# A nanobody against Pythium thioredoxin

The nanobody covered a surface of Pythium thioredoxin where two helices lie beside a pair of strands and their neighbouring loops, mixing hydrophobic side chains with several acidic ones.

Target sequence: MIHVTSDEQFKSAIAAADKFTIASFSAPWCGSCKMIKSKVEKLGEELADKSSLLKLDAEELEELFEELEVESFPHFRVYKNGELLGEYTGANFPHFRVYKNGELLGEYTGAKFEKVEEFIRGIVA

Starting nanobody: QVQLQESGGGLVQPGGSLRLSCAASGTYSLIYKSGWYRQAPGKERELVASIRSSGGTKYAESVEGRFTISRDNVKNTLYLQMNSLKPEDTAMYYCRDSATLSWGQGTQVTVSS

Structure prediction before any mutation:
Amino acid sequence: MIHVTSDEQFKSAIAAADKFTIASFSAPWCGSCKMIKSKVEKLGEELADKSSLLKLDAEELEELFEELEVESFPHFRVYKNGELLGEYTGANFPHFRVYKNGELLGEYTGAKFEKVEEFIRGIVA
Amino acid sequence: QVQLQESGGGLVQPGGSLRLSCAASGTYSLIYKSGWYRQAPGKERELVASIRSSGGTKYAESVEGRFTISRDNVKNTLYLQMNSLKPEDTAMYYCRDSATLSWGQGTQVTVSS
């Protein structure tokens, strides 16, 4: 896992030919980013033989985010050999509770991580 | 490796027109913010025109009203229509793909009588 602090670091990372580069774009105010953070990091570790996980923060890299046209979070891109292979934007992660006769029957969170995982694994496979 | 290949440059008289093309390899090339830059000898590379994924465009003041940026998403190609060319437009013109921070090799435009 690599915390990106410069344009040059990002450009070098996406140019890698021997591994996929998974770029995770987030912001400190992004609740959905916080909800999936540990799962994204775990997924990055599971795929470490095939990929490198980059973490980019919108407050640290304002000009880069504007140049890349990344405006919604969480956002993911997969690169290899300087080529963009796919992108995915996770929107709000709904939190649902299902009741019957006042009794909580079920609770659902984070359906968006399953889509993030499907997206990443579909490319890095 | 993403390759950006410019074409359409050349020698033209003042008042003439040229159409530049930038062809890109890769499915996702040129679908985000993309643009044309130029660099004259001894000068810094400068933005000429850009187009965002939404279709929104931006032009340098010196070319507004004379140049038109456009994109064909089917052909994965970026264009610059250059009309009413002036000697000051003489430069190497570069295509840029913002998603990969990539540059093309450039195509020379020379405006001279």
């Amino acid at each position: 896992m690599i915390h990106v602090t410069s344009d040059e670091q990002f450009k070098s990372a996406i140019a890698a030919a021997d591994k996929f580069t998974i770029a995770s774009f987030s912001a400190p105010w992004c609740g959905s980013c916080k909800m999936i953070k540990s799962k994204v990091e775990k997924l990055g570790e599971e795929l470490a033989d095939k990929s490198s996980l980059l973490k980019l923060d919108a407050e640290e890299l304002e000009e880069l985010f504007e140049e890349l046209e990344v405006e919604s979070f969480p956002h993911f891109r997969v690169y290899k050999n300087g080529e963009l292979l796919g992108e995915y934007t996770g929107a709000n992660f709904p939190h649902f509770r299902v009741y019957k006769n006042g009794e909580l029957l079920g609770e659902y969170t984070g359906a968006k991580f399953e889509k993030v995982e499907e997206f990443i694994r579909g490319i890095v496979a | 490796q993403v390759q950006l290949q410019e074409s359409g440059g050349g020698l033209v008289q003042p008042g003439g027109s040229l159409r530049l093309s930038c062809a890109a390899s890769g499915t996702y090339s040129l679908i985000y913010k993309s643009g044309w830059y130029r660099q004259a000898p001894g000068k810094e590379r400068e933005l000429v025109a850009s187009i965002r994924s939404s279709g929104g465009t931006k032009y340098a003041e010196s070319v507004e009203g004379r140049f038109t940026i456009s994109r064909d998403n089917v052909k994965n190609t970026l264009y610059l229509q250059m009309n009413s060319l002036k000697p000051e437009d003489t430069a190497m013109y570069y295509c840029r793909d913002s998603a990969t921070l990539s540059w093309g090799q450039g195509t020379q435009v020379t405006v001279s009588s």

All structures and binding changes here were predicted by computer, with no laboratory measurement. Residues are numbered sequentially along each chain, without an antibody numbering scheme. Each trial was built on the best design so far and compared with it.

## Trial 1: I31R, S53R, L101M

In the binder, I31 (CDR1) had no steady contact and S53 (CDR2) hydrogen-bonded to target E69. L101 (CDR3) lay against target F10, K11, L64, E67 and L68.

Predicted binding improved, and all three substitutions were carried forward. R31 also made no steady contact. R53 kept the backbone bond to target E69 and formed a salt bridge with E87, despite approaching the positive R77. M101 packed against target D7, F10, K11 and L64, retaining a backbone bond to K11. The new charge pair and the flexible methionine may both have helped, but neither was tested alone.

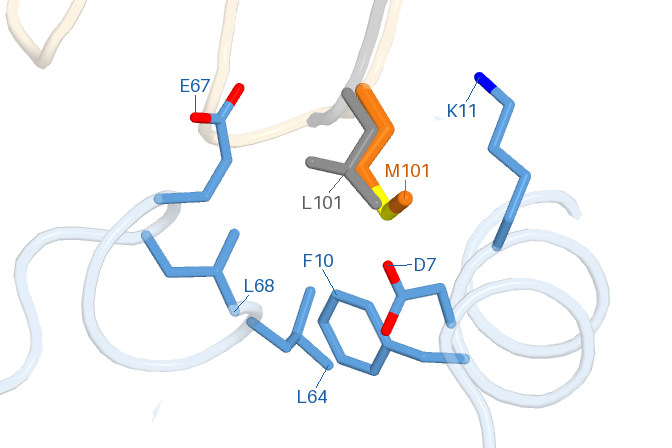
L101M beside target D7, F10, K11 and L64, with the old side chain gray, the new one orange and target residues blue. These views use one predicted model apiece and draw its polar contacts as dashes; the text follows the consensus of the predictions, so the two can differ.

## Trial 2: Y28G, R53G

Binder Y28 (CDR1) rested on target L84 and L85, while R53 paired with target E87.

Removing both side chains reduced predicted binding. G28 only grazed target L84, and G53 kept just the backbone bond to E69. Binder T27 gained contacts with target E83 and L84, apparently too little to replace the ring and salt bridge.

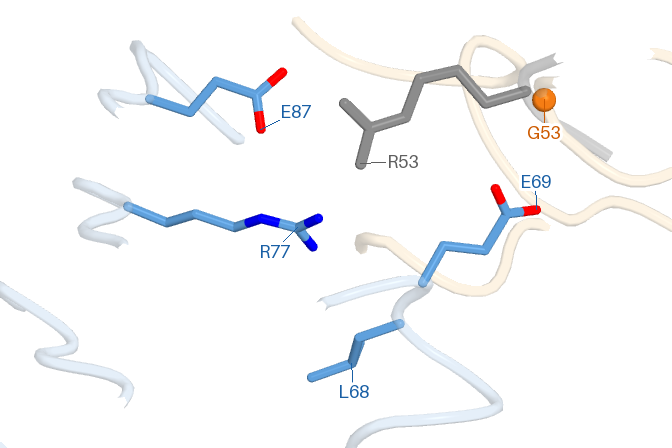
R53G near target E69, R77 and E87.

## Trial 3: K33G, T100P

Binder K33 (CDR1) formed a salt bridge with target E67 and contacted E69. T100 (CDR3) touched target E83 and made a backbone bond to K11.

Predicted binding was greatly reduced, and no reliable pose emerged. Glycine removes the charge and proline restricts the backbone, so either could have been responsible.

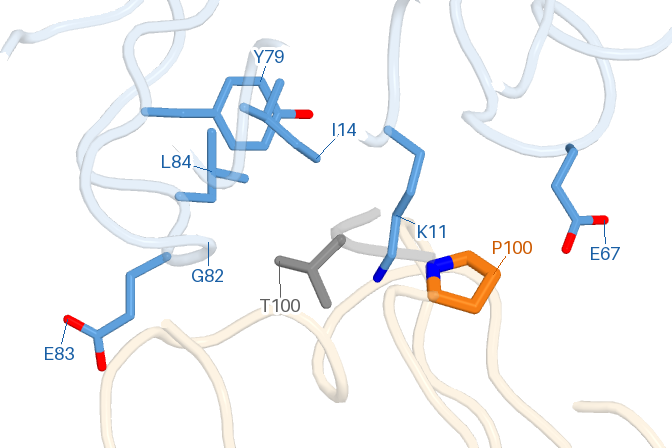
T100P laid onto the earlier pose, near target K11, G82 and E83.

## Trial 4: Y28W, S98R

Binder Y28 lay along target L84 and L85, and S98 (CDR3) hydrogen-bonded to target E67.

The pair sharply reduced predicted binding, leaving the pose uncertain. Both replacements are larger and may have crowded the interface, even though arginine's charge complements glutamate.

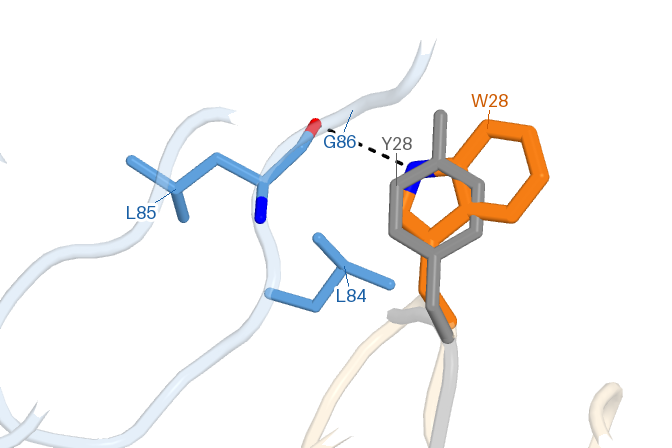
Y28W beside target L84, L85 and G86.

## Trial 5: G26D, Y28I, S102A

Binder G26 (CDR1) and S102 (CDR3) only brushed target E83 and K11, respectively, while Y28 covered target L84 and L85.

Predicted binding was reduced. D26 and I28 scarcely reached target L84, A102 had no steady contact, and binder M101 lost its backbone bond to target K11. Branched isoleucine probably covered the strand less well than a flat ring.

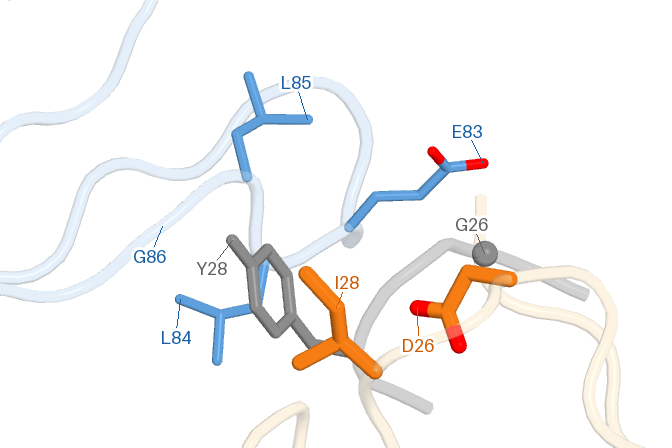
Y28I and G26D near target E83, L84 and L85.

## Trial 6: R52E, A99P

Binder R52 (CDR2) formed salt bridges with target E69 and E71. A99 (CDR3) made a backbone bond to target Y79.

The result was improved predicted binding, and both substitutions were kept. E52 hardly met target E69, while P99 preserved the bond to Y79. The contacts do not explain the gain, since two salt bridges disappeared. Proline may have stiffened CDR3 in a useful shape, though its effect was not isolated.

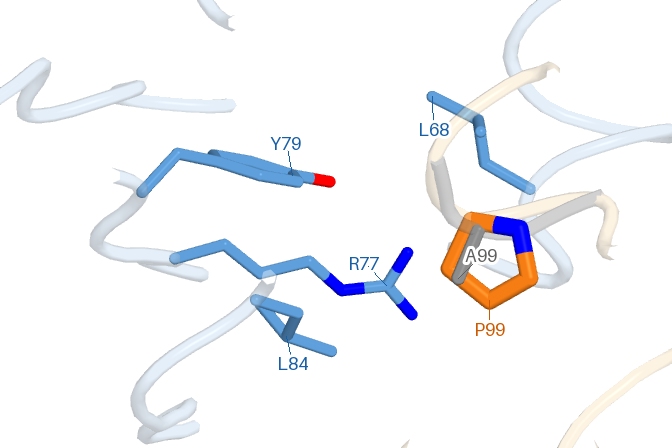
A99P among target L68, R77, Y79 and L84.

## Trial 7: Y28F, S98L

Binder Y28 now spanned target L84, L85 and G86, and S98 still hydrogen-bonded to target E67.

These changes reduced predicted binding. F28 kept the same packing partners, but L98 touched target E67 without a hydrogen bond. Binder R96 (CDR3) lost its salt bridge to that glutamate, and M101 its bond to target K11. A greasy side chain may have disturbed the polar cluster around E67.

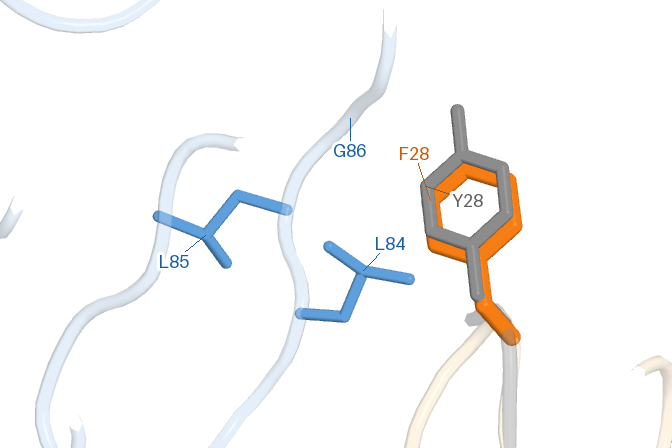
Y28F against target L84, L85 and G86.

## Trial 8: R53P, P99T

Binder R53 bonded to target E69 and E87, and the backbone of P99 to target Y79.

A large reduction in predicted binding followed, with no trustworthy pose. Proline at 53 can neither form a salt bridge nor donate a backbone hydrogen bond, and threonine may have loosened CDR3.

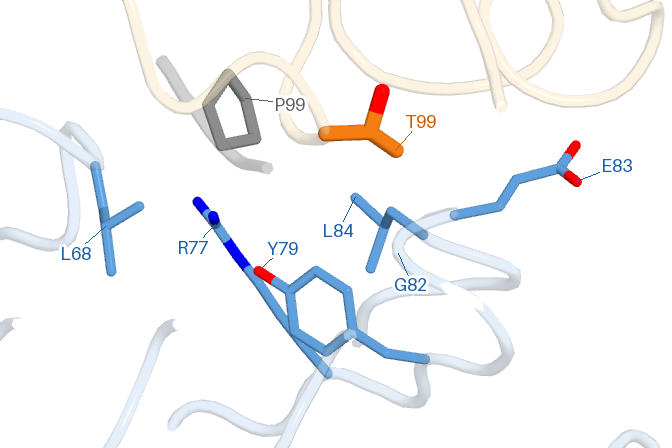
P99T near target L68, Y79 and L84.

## Trial 9: K33R, T100I, M101R

Binder K33 paired with target E67, T100 touched target E83, and M101 sat against target D7, F10, K11 and L64.

Predicted binding was much reduced, and the binder could not be placed confidently. R33 conserved the charge, but R101 plausibly brought a positive group to a partly hydrophobic patch beside target K11. The three effects could not be separated.

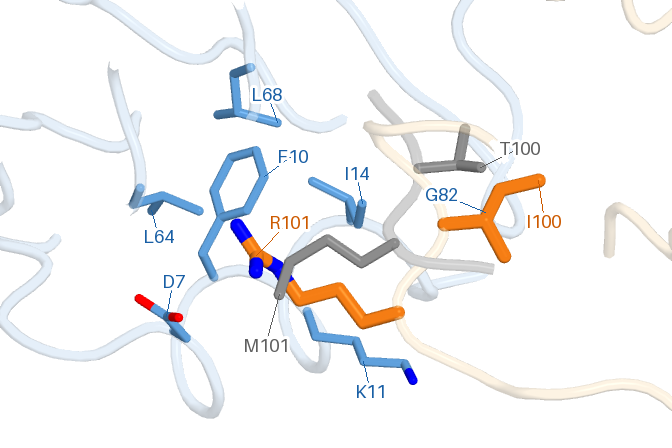
M101R and T100I laid onto the earlier pose, near target F10, K11, L64 and G82.

## Trial 10: G26A, M101V

Binder G26 skimmed target E83, while M101 reached the helical patch around target F10 and L64.

Although both changes were modest chemically, predicted binding was greatly reduced and the pose unresolved. Valine may be too short for the patch, or CDR1 may need glycine's backbone freedom.

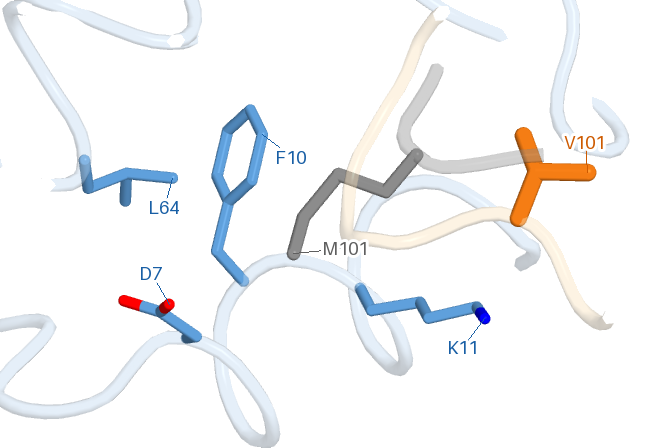
M101V laid onto the earlier pose, facing target D7, F10, K11 and L64.

## Trial 11: K33I, R96V

Binder K33 and R96 both formed salt bridges with target E67.

With both replaced, predicted binding was sharply reduced and no dependable pose remained. Hydrophobic side chains would probably leave that glutamate without a charge partner.

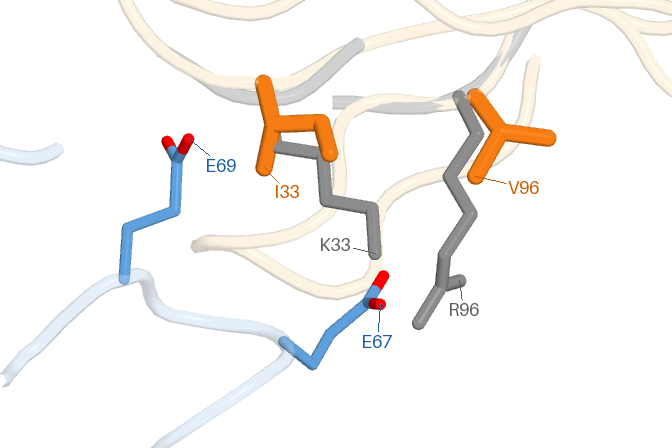
K33I and R96V laid onto the earlier pose, near target E67 and E69.

## Trial 12: E52S, R53H

Binder E52 made only glancing contact with target E69, whereas R53 bonded to E69 and E87.

Predicted binding was reduced by a wide margin. S52 remained peripheral, and H53 kept the backbone bond to target E69 but lacked the E87 salt bridge. Binder M101 also lost its bond to target K11. Histidine, shorter and mostly neutral, was probably a poor stand-in for arginine.

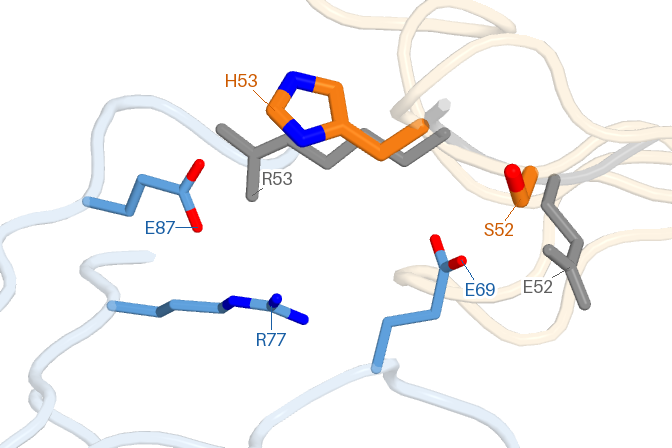
R53H and E52S near target E69, R77 and E87.

## Trial 13: T27N, K33H, M101R

Binder T27 (CDR1) lightly touched target E83, K33 engaged target E67 and E69, and M101 lay on the helices.

This combination greatly reduced predicted binding and gave no clear pose. Weaker charge pairing at 33 and a charge facing target F10 were both plausible causes.

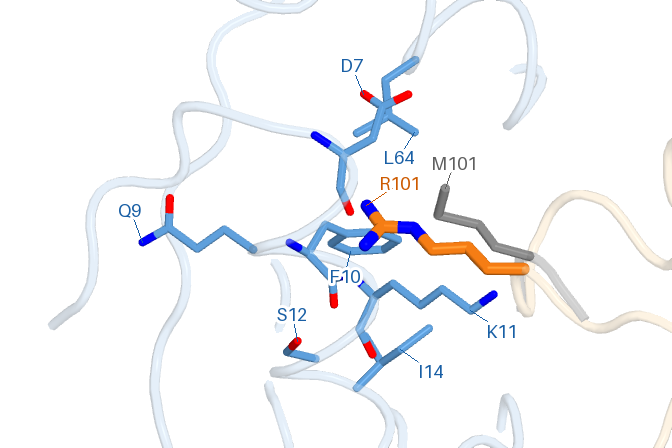
M101R laid onto the earlier pose, beside target D7, F10, K11 and L64.

## Trial 14: G26R, Y28L, S98R

Binder G26 sat at the edge of target E83, Y28 covered target L84 to G86, and S98 bonded to target E67.

Predicted binding was heavily reduced, without a credible pose. Losing the ring or fitting arginine where a small residue had been could each account for this.

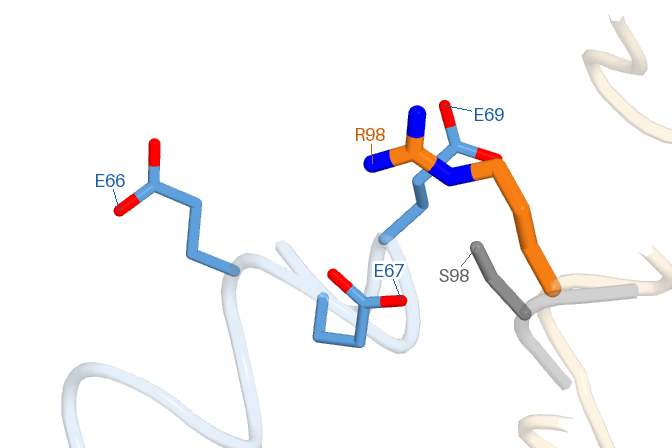
S98R near target E66, E67 and E69.

## Trial 15: R53Y, S98R

Binder R53 and S98 engaged target E87 and E67, respectively.

Here predicted binding was far reduced, and the placement was unreliable. Tyrosine cannot supply the salt bridge. Every variant containing R98 lost its pose, suggesting limited room there, although each carried other substitutions.

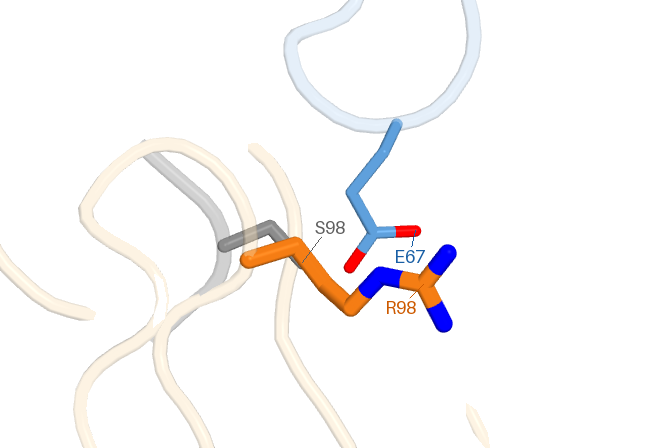
S98R laid onto the earlier pose, beside target E67.

## Trial 16: Y28D, S98G, P99G

Binder Y28 lay on the target strand at L84 to G86, while S98 and P99 bonded to target E67 and Y79, respectively.

The three changes severely reduced predicted binding, and no pose could be trusted. Aspartate is ill suited to packing on leucines, and consecutive glycines probably made CDR3 too flexible.

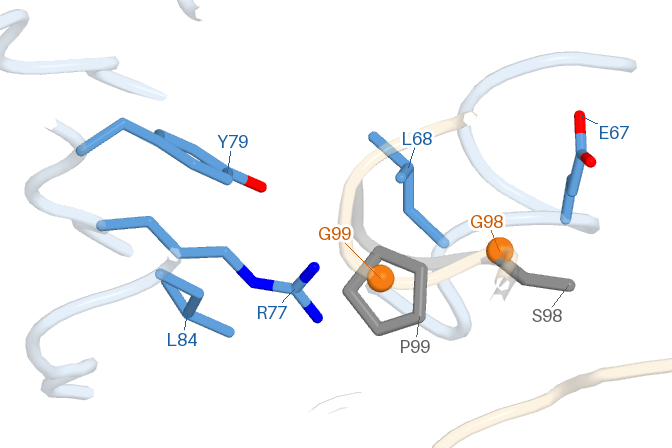
P99G and S98G near target E67, L68 and Y79.

## Trial 17: Y28M, S98T

Binder Y28 packed along target L84 to G86, and S98 hydrogen-bonded to target E67.

Predicted binding was reduced. M28 kept the strand contacts, but T98 made no hydrogen bond despite its hydroxyl. Binder M101 lost its bond to target K11 and its contact with L64, so threonine's extra methyl may have shifted CDR3.

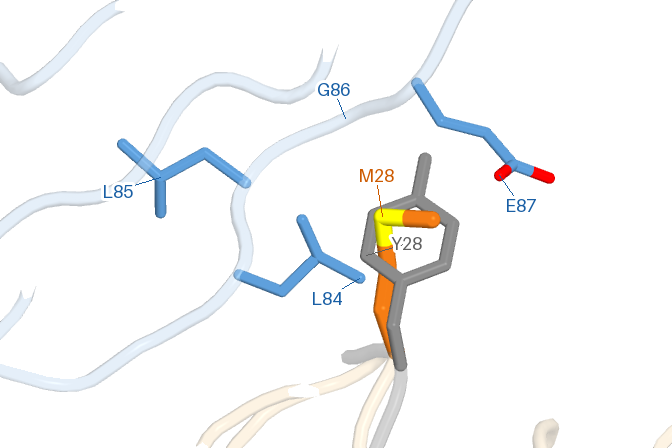
Y28M along target L84, L85 and G86.

## Trial 18: G26S, Y32P

Binder G26 grazed target E83. Y32 (CDR1) packed against target L84 and E87 and hydrogen-bonded to the latter.

The substitutions greatly reduced predicted binding and left the pose undetermined. Proline lacks tyrosine's aromatic ring and hydroxyl, and may also have distorted CDR1.

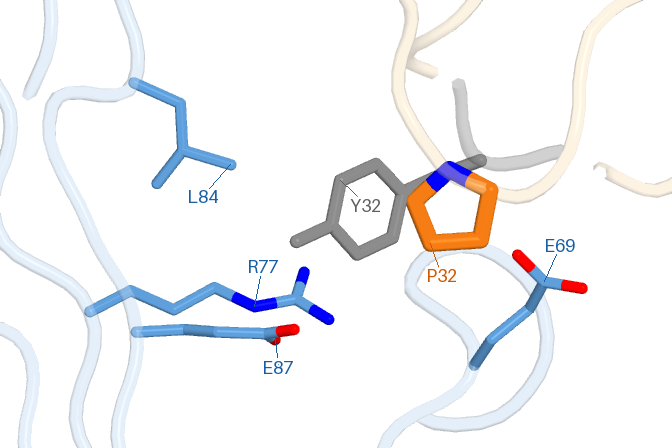
Y32P laid onto the earlier pose, near target R77, L84 and E87.

## The best design

The best design came from trial 6 and carried I31R, R52E, S53R, A99P and L101M. Its predicted binding was greatly improved over the start, with moderate confidence in the modelled interface.

Final nanobody: QVQLQESGGGLVQPGGSLRLSCAASGTYSLRYKSGWYRQAPGKERELVASIERSGGTKYAESVEGRFTISRDNVKNTLYLQMNSLKPEDTAMYYCRDSPTMSWGQGTQVTVSS

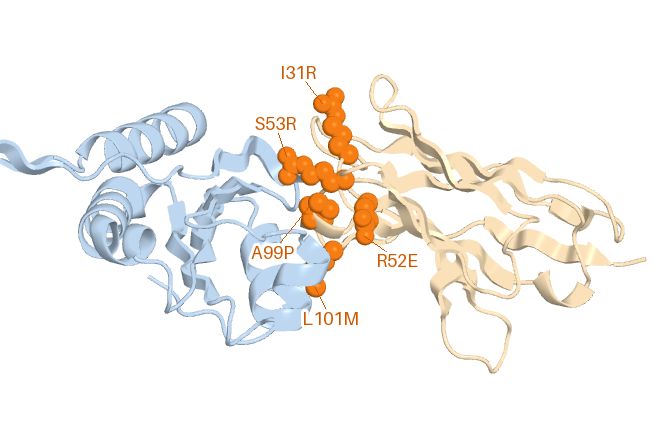
The final complex, with the target pale blue, the binder pale orange and side chains that differ from the start as orange spheres.

## What this target wants

Because substitutions always came in groups, these preferences are inferences. The predictions favor positive side chains facing the target's glutamates: binder K33 and R96 at E67, and R53 at E87. Small, polar S98 completed the cluster around target E67, while the salt bridges from binder position 52 appeared dispensable.

They also favor tyrosines at binder positions 28 and 32 over the target strand from L84 to E87, proline at 99 beside target Y79, and a long hydrophobic side chain at 101 against target F10 and L64.

The predictions disfavor added bulk at binder position 98, a short or charged residue at 101, proline at 32, 53 or 100, and loss of the positive charges at 33, 53 and 96.